The target was an invasion associated locus B family protein from Gammaproteobacteria, possibly a single domain of it. Its binding site ran along the exposed edge of its first strand and took in the neighboring sheet surface and the end of the chain.

Target sequence: LAMELTLVGDRIEGVLLLPFGLVLDQGVVLQIDELPQGQALRFRTCLPAGCVVPVSFDARQTAALRAGTALKAKVLPEGGQATVMTISLK

Starting design, a 90-residue minibinder: QITIRIFIAENSLIVIAAAKTKKDLELARELGESLLDNLSKELGPKNASFALEDDPSDDSFYRALEKLASKFSDDDKRTMLARHDAFASQ

This is the structural model for those sequences.
């Protein structure tokens, strides 16, 4: 797993690079600690190094991430059950 | 503008933060080191490394990643560099 995050002003733009073997049409659902769960994000493409998911965080989400909340990515592996990848930011 | 790239493997964690201005570099260091510390606690990697770059170019990230990953096997280093190339192509 890899991630790129760019902080501009009070917002974050980024990219998740996720492993192969995920059900692509189910997308990725992001959860930031106690904030409302967002809509499922779409996979943009899969490259030899992994599958690309663009992400965006508004000012509220960005403030929560900078305050040290957990970022969880909910995905569906092919042939398995929904799993959660946790990324603690503080 | 602050850019952070995060590479997570089973036993290794690399965080590279970059910005152009002295003020943004101070914030990039704070955020990048906080990310490294928190992810290290959550994931328990055998190796955790951080670099701060004063040039947010892909070349700067590549050189930093190559240096930090030099302790890994050639296969692991190749994998990390492929992930970097995925970010550079986005």
């Amino acid at each position: 797993l890899a991630m790129e995050l760019t902080l501009v002003g009070d917002r974050i733009e980024g990219v998740l690079l996720l492993p192969f073997g995920l059900v692509l049409d189910q997308g990725v659902v992001l959860q930031i600690d106690e904030l409302p769960q967002g809509q499922a994000l779409r996979f943009r493409t899969c490259l030899p190094a992994g599958c690309v998911v663009p992400v965006s965080f508004d000012a509220r989400q960005t403030a929560a991430l900078r305050a040290g909340t957990a970022l969880k990515a909910k995905v569906l592996p092919e042939g398995g059950q929904a799993t959660v990848m946790t990324i603690s930011l503080k | 503008q602050i850019t952070i790239r995060i590479f997570i493997a089973e036993n290794s964690l690399i965080v590279i933060a970059a910005a152009k201005t002295k003020k943004d570099l101070e914030l990039a260091r704070e955020l990048g080191e906080s990310l490294l510390d928190n992810l290290s606690k959550e994931l328990g990697p055998k190796n955790a490394s951080f670099a701060l770059e004063d040039d947010p170019s892909d070349d700067s990230f590549y050189r930093a990643l190559e240096k930090l990953a030099s302790k890994f096997s050639d296969d692991d280093k190749r994998t990390m560099l492929a992930r970097h190339d995925a970010f550079a192509s986005q």

All structures and outcomes described here were predicted from models of the binder with its target, and none was measured.

In the starting model, the binder's first strand paired with the target's, with backbone hydrogen bonds running from binder Ile2, Ile4, Ile6 and Ile8 to target Leu7, Leu5, Met3 and Leu1, respectively. The binder's first helix lay against target Ile87, Leu89 and Lys90. Its third helix covered the sheet around target Ala2, Val15 and Leu17.

The first variant changed isoleucine 6 to leucine in the binder's pairing strand, and it ranked level with the start. Both residues made the backbone hydrogen bond to target Met3 and rested against it. Binder Phe7 gained contact with target Ala2, while the first helix lost contacts with target Ile87 and Leu89. The edit was not kept.

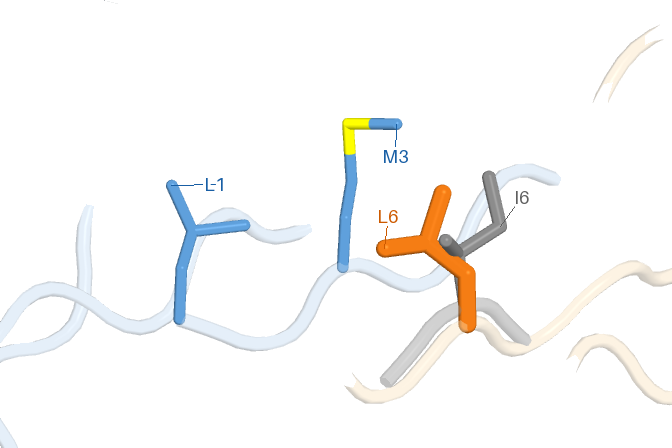
Isoleucine 6 to leucine beside target Leu1 and Met3, with the old side chain in gray, the new one in orange and target residues in blue. Only one of the repeated predictions is pictured each time, with dashes for its possible hydrogen bonds; the description keeps to bonds found in a majority of the models.

Changing leucine 31 to phenylalanine, in the first helix, left the ranking about the same. Leucine had only grazed target Leu7 and Arg66, whereas the larger ring settled against target Ile12 and Arg66. More contact did not by itself make a better design, and the starting sequence stayed.

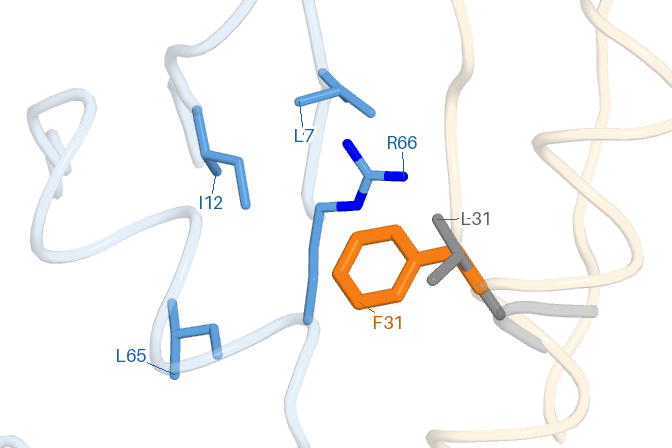
Leucine 31 to phenylalanine, with target Leu7, Ile12, Leu65 and Arg66.

Serine 34 to asparagine, in the same helix, was favored by the calculation. Serine had hardly reached target Leu89, but the longer amide hydrogen-bonded to its backbone and lay against both Leu89 and Lys90. Nearby, binder Asn38 shifted its hydrogen bonding from target Leu89 to Ser88. A better polar fit to the target's tail probably explained the gain, and this became the best design so far.

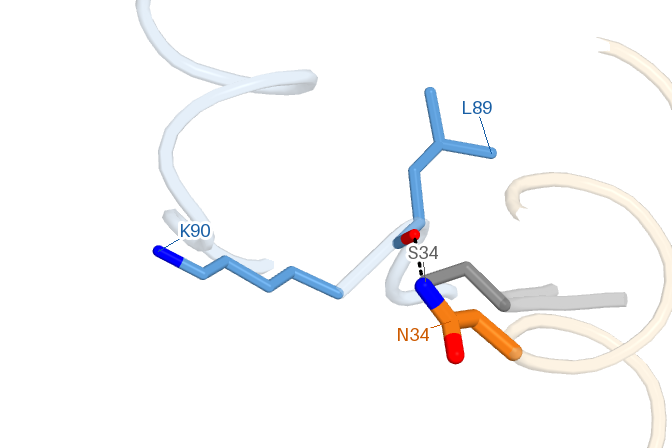
Serine 34 to asparagine, with target Leu89 and Lys90.

One helical turn along, asparagine 38 to glycine scored below that design and was dropped. Asparagine had hydrogen-bonded to target Ser88 and to the backbone of Ser88 and Lys90, while glycine only brushed this stretch. Binder Asn34 also lost its hold on target Leu89. Binder Leu39 and Glu42 made new contacts, but in this setting they apparently could not make up the loss.

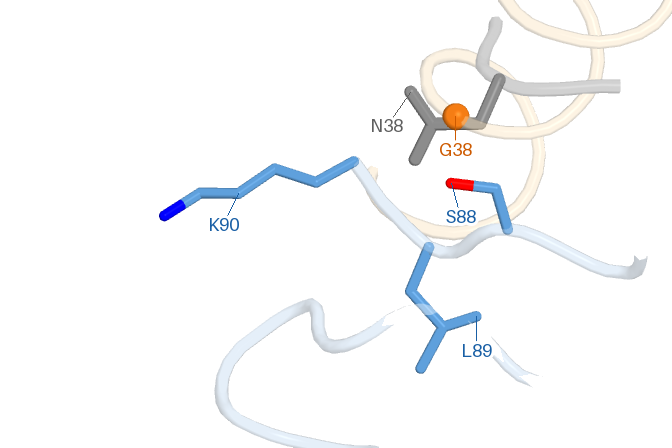
Asparagine 38 to glycine, with target Ser88, Leu89 and Lys90.

A variant changing asparagine 34 to tyrosine ranked far worse. Tyrosine still hydrogen-bonded to the backbone of target Leu89 and now reached Gly68, but binder Asn38 lost its bonds to target Ser88 and turned toward Leu89 and Lys90. The bulky ring may have changed how the helix sat, although the contacts did not fully explain so large a drop. Asn34 was retained.

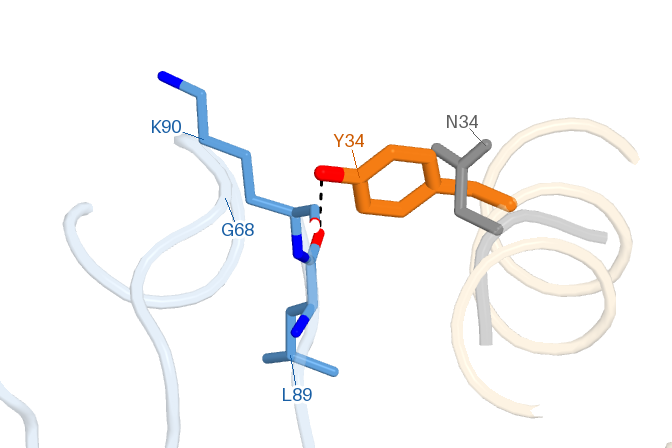
Asparagine 34 to tyrosine, with target Gly68, Leu89 and Lys90.

Leucine 27 to valine, earlier in the first helix, was disfavored. Leucine had made glancing contact with target Leu7 and Arg66, and valine kept only the touch on Arg66. So small a difference explained little. Valine branches close to the backbone and generally suits helices less well, so the cost may have lain in the binder's own fold.

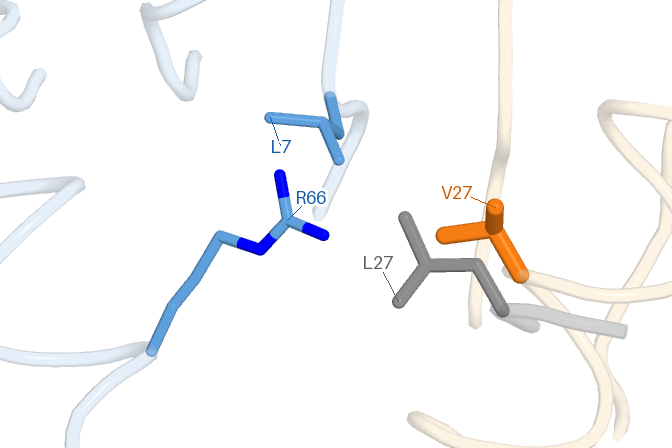
Leucine 27 to valine, with target Leu7 and Arg66.

Next came leucine 39 to asparagine, also in the first helix, which scored above the best design so far. Leucine had only skimmed target Thr86, whereas asparagine lay against Ser88 and hydrogen-bonded to its backbone. Binder Asn38 took over the bond to target Leu89 from Asn34, and binder Ile6 lost its packing against target Met3. An amide probably suited the exposed backbone better than an underused hydrophobic side chain. The edit was carried forward.

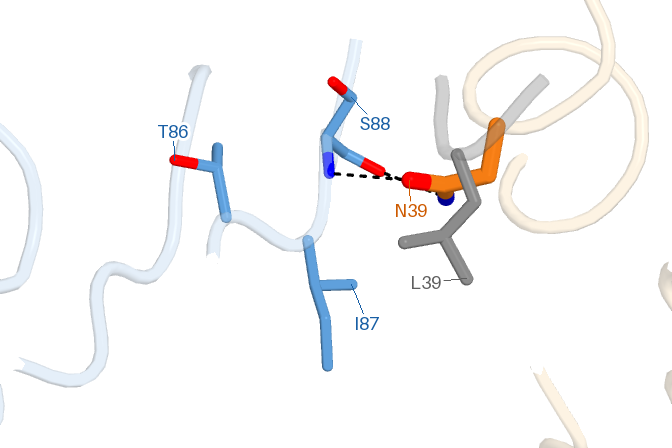
Leucine 39 to asparagine, with target Thr86, Ile87 and Ser88.

Back in the pairing strand, isoleucine 6 to glutamine ranked worse and was discarded. Glutamine kept the backbone bond to target Met3 and restored packing there. In the helix, however, binder Asn39 and Asn38 lost their bonds to the backbone of target Ser88 and Leu89, even as Asn34 regained its contacts. That rearrangement, or the cost of placing a polar amide against methionine, may have been responsible.

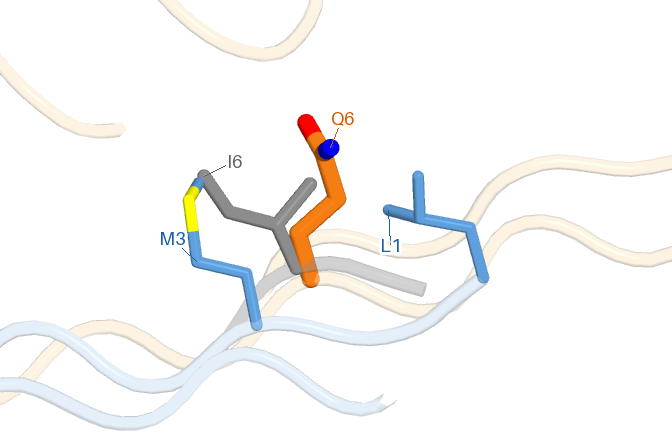
Isoleucine 6 to glutamine, with target Leu1 and Met3.

Leucine 27 to glutamate, combined with aspartate 58 to asparagine, made no appreciable difference to the ranking. Glutamate replaced a faint contact with a salt bridge to target Arg66, while position 58, in the binder's second helix, had no lasting contact with the target in either form. Exposed salt bridges often gain little because both charges are already well solvated, which may have applied here. Neither edit was kept.

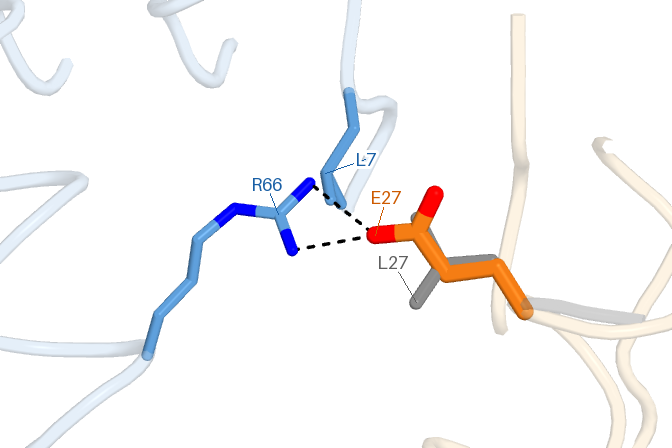
Leucine 27 to glutamate, with target Leu7 and Arg66.

Another pair, arginine 5 to proline in the first strand and serine 89 to aspartate in the third helix, scored far below the best design so far. Arginine had formed a salt bridge with target Glu4, and serine had lightly touched target Leu47. After the edits, the binder could not be placed reliably on the target. Proline removes the charge and tends to distort strands, making it the likelier cause, but neither edit was tested alone.

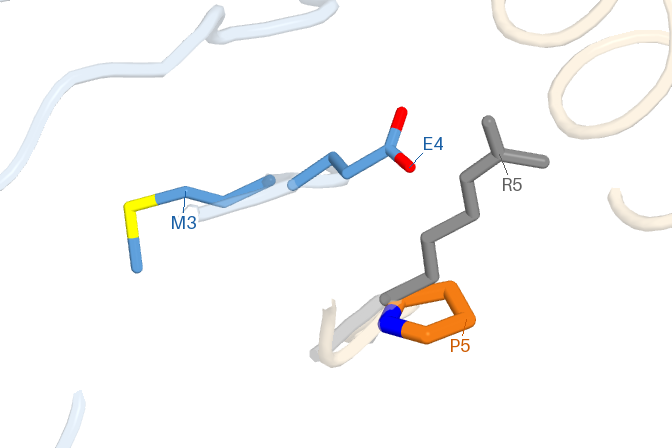
Arginine 5 to proline, with target Met3 and Glu4.

Isoleucine 6 to leucine and asparagine 38 to glycine were then made together, and the calculation favored the pair. Leucine kept the strand pairing and recovered packing against target Met3. Glycine gave up asparagine's contacts but hydrogen-bonded through its own backbone to target Ser88. Binder Leu27 and Leu31 now pressed against target Arg66, and binder Leu35 against target Leu89, suggesting that the helix had settled closer.

Both edits were carried forward. Earlier, the leucine alone had been neutral and the glycine alone disfavored, but those variants lacked Asn39. The gain could therefore have depended on the combination, on the new neighbor, or on both.

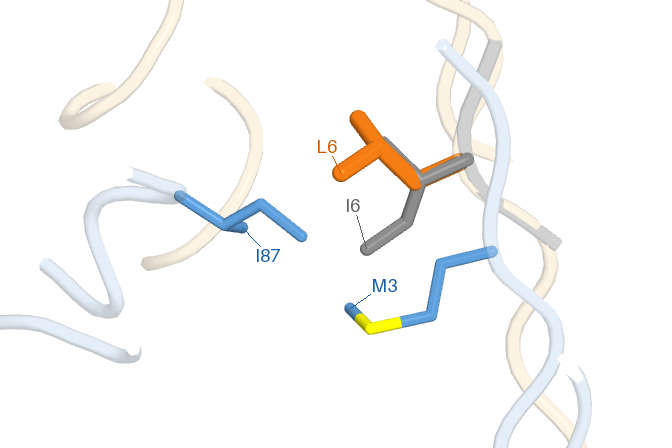
Isoleucine 6 to leucine, with target Met3 and Ile87.

Isoleucine 8 to valine, farther along the pairing strand, scored on a par with this new design and was not adopted. Valine preserved both the backbone hydrogen bond and the packing with target Leu1, so isoleucine's extra carbon seemed to contribute little.

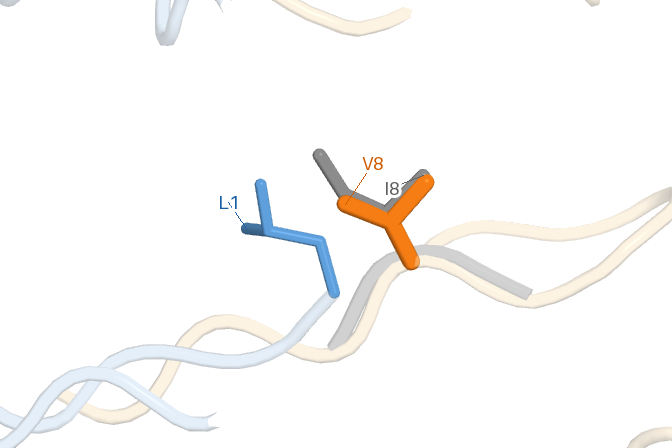
Isoleucine 8 to valine, with target Leu1.

In the third helix, phenylalanine 87 to tyrosine was disfavored by the calculation. Phenylalanine had nestled among target Ala2, Met3, Glu4, Val15 and Leu17. Tyrosine added a hydrogen bond to the backbone of Met3 but lost contact with Val15. Accommodating a hydroxyl on this largely nonpolar patch probably cost more than the bond returned, and phenylalanine stayed.

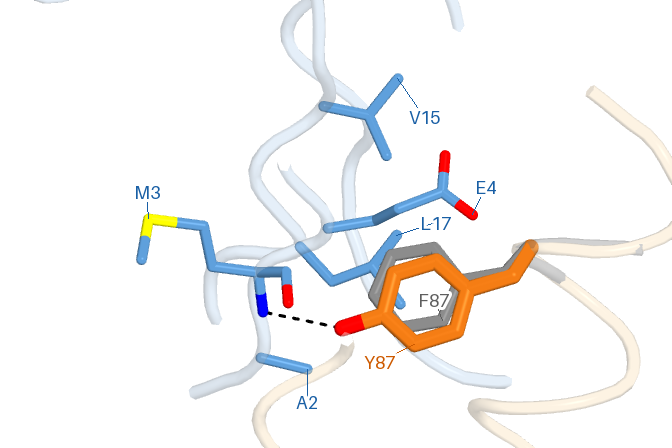
Phenylalanine 87 to tyrosine, with target Ala2, Met3, Glu4, Val15 and Leu17.

A variant combining asparagine 34 to serine with phenylalanine 87 to leucine ranked about even with the best design so far. Serine loosened the contact with target Lys90. Leucine no longer reached target Ala2 or Leu17 but held on to Met3, Glu4 and Val15, while binder Phe7 picked up Ala2. A smaller nonpolar side chain thus appeared tolerable at position 87, at least in this pairing. Neither edit was retained.

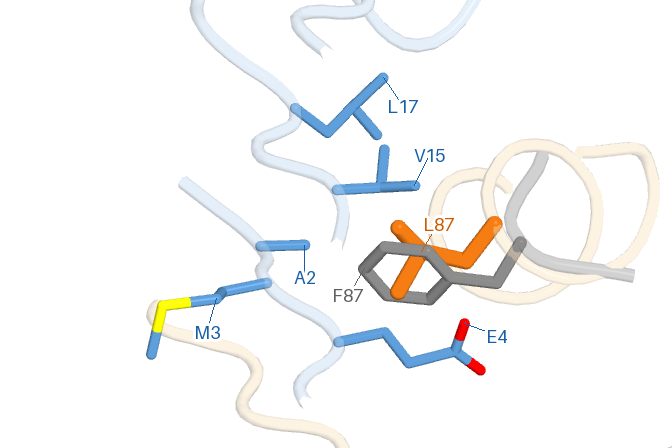
Phenylalanine 87 to leucine, with target Ala2, Met3, Glu4, Val15 and Leu17.

At the start of the binder chain, glutamine 1 to asparagine was neither favored nor disfavored. The shorter amide stayed against target Val8 and let go of Thr6, suggesting that the latter contact mattered little. Glutamine remained.

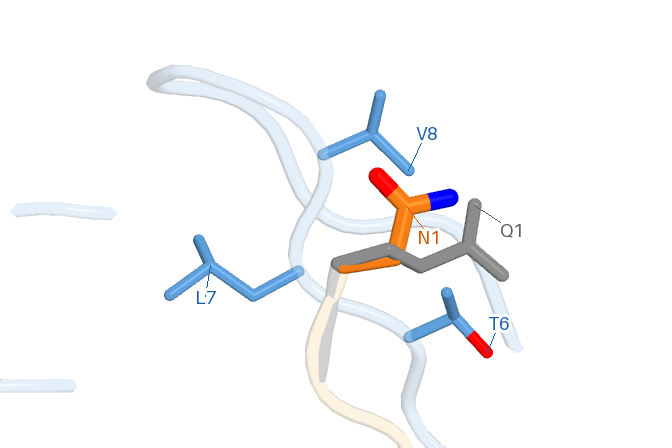
Glutamine 1 to asparagine, with target Thr6, Leu7 and Val8.

With arginine 5 changed to lysine in the pairing strand, the ranking held steady. Lysine maintained the packing and salt bridge with target Glu4, although binder Thr3 lost contact with that residue. Either long, positively charged side chain seemed to serve, and arginine was left in place.

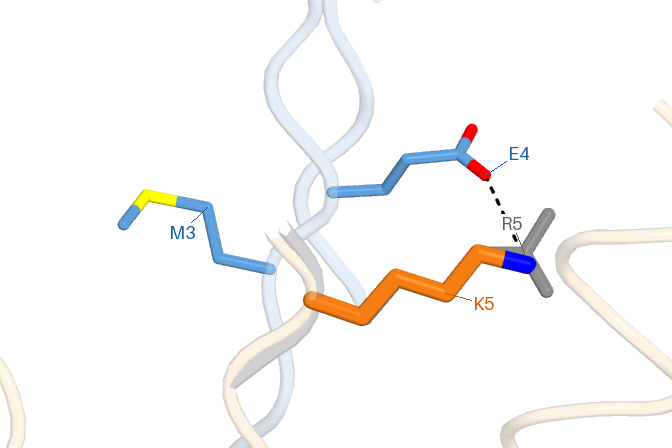
Arginine 5 to lysine, with target Met3 and Glu4.

Asparagine 34 to serine, made on its own, scored about the same as the best design so far and was not kept. Packing against target Lys90 dwindled to a light touch, while binder Gly38 gained a backbone hydrogen bond to that residue. Asn34 had already lost its bond to target Leu89 as its neighbors changed, which may explain why a once helpful edit could now be undone without penalty.

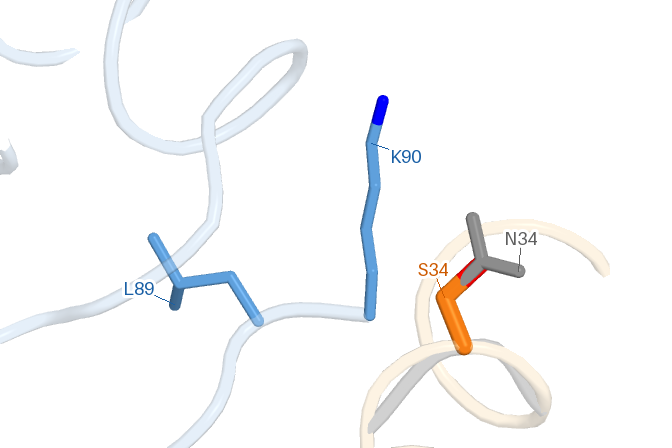
Asparagine 34 to serine, with target Leu89 and Lys90.

The best design overall carried isoleucine 6 to leucine, serine 34 to asparagine, asparagine 38 to glycine and leucine 39 to asparagine. It ranked far better than the start, and its interface was predicted with confidence.

Final design: QITIRLFIAENSLIVIAAAKTKKDLELARELGENLLDGNSKELGPKNASFALEDDPSDDSFYRALEKLASKFSDDDKRTMLARHDAFASQ

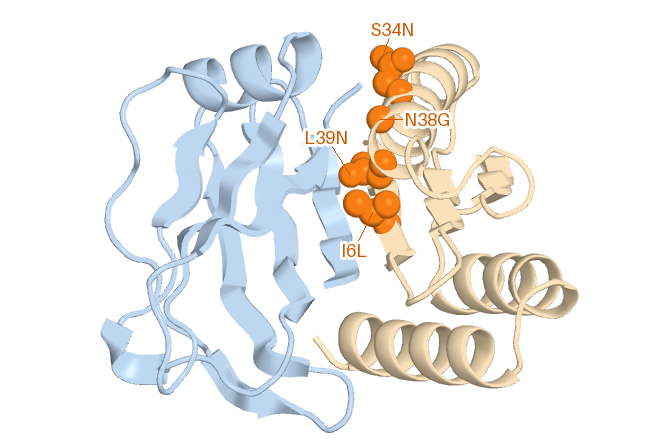
The whole final complex, with the target in pale blue, the binder in pale orange and side chains that differ from the start as orange spheres.

Taken together, the predictions favored a binder that extended the target's sheet through backbone bonds at binder positions 2, 4, 6 and 8. Position 6 suited a nonpolar side chain beside target Met3, position 8 accepted isoleucine or valine, and position 5 accepted arginine or lysine opposite target Glu4. In the third helix, they favored a nonpolar residue at position 87, over target Val15 and its neighbors.

Every gain included an edit where the first helix met the target's tail, from Ser88 to Lys90. The preferred arrangement had binder Asn39 bonding to the target backbone, asparagine or serine at position 34, and glycine at position 38, which was favored only alongside Leu6 and Asn39. The predictions argued against tyrosine at binder positions 34 and 87, glutamine at 6, valine at 27, and proline at 5 combined with aspartate at 89. A larger ring or a salt bridge at target Arg66 brought no evident benefit, so the most promising route to higher predicted affinity was a close, hydrogen-bonded fit to the tail with the strand pairing left intact.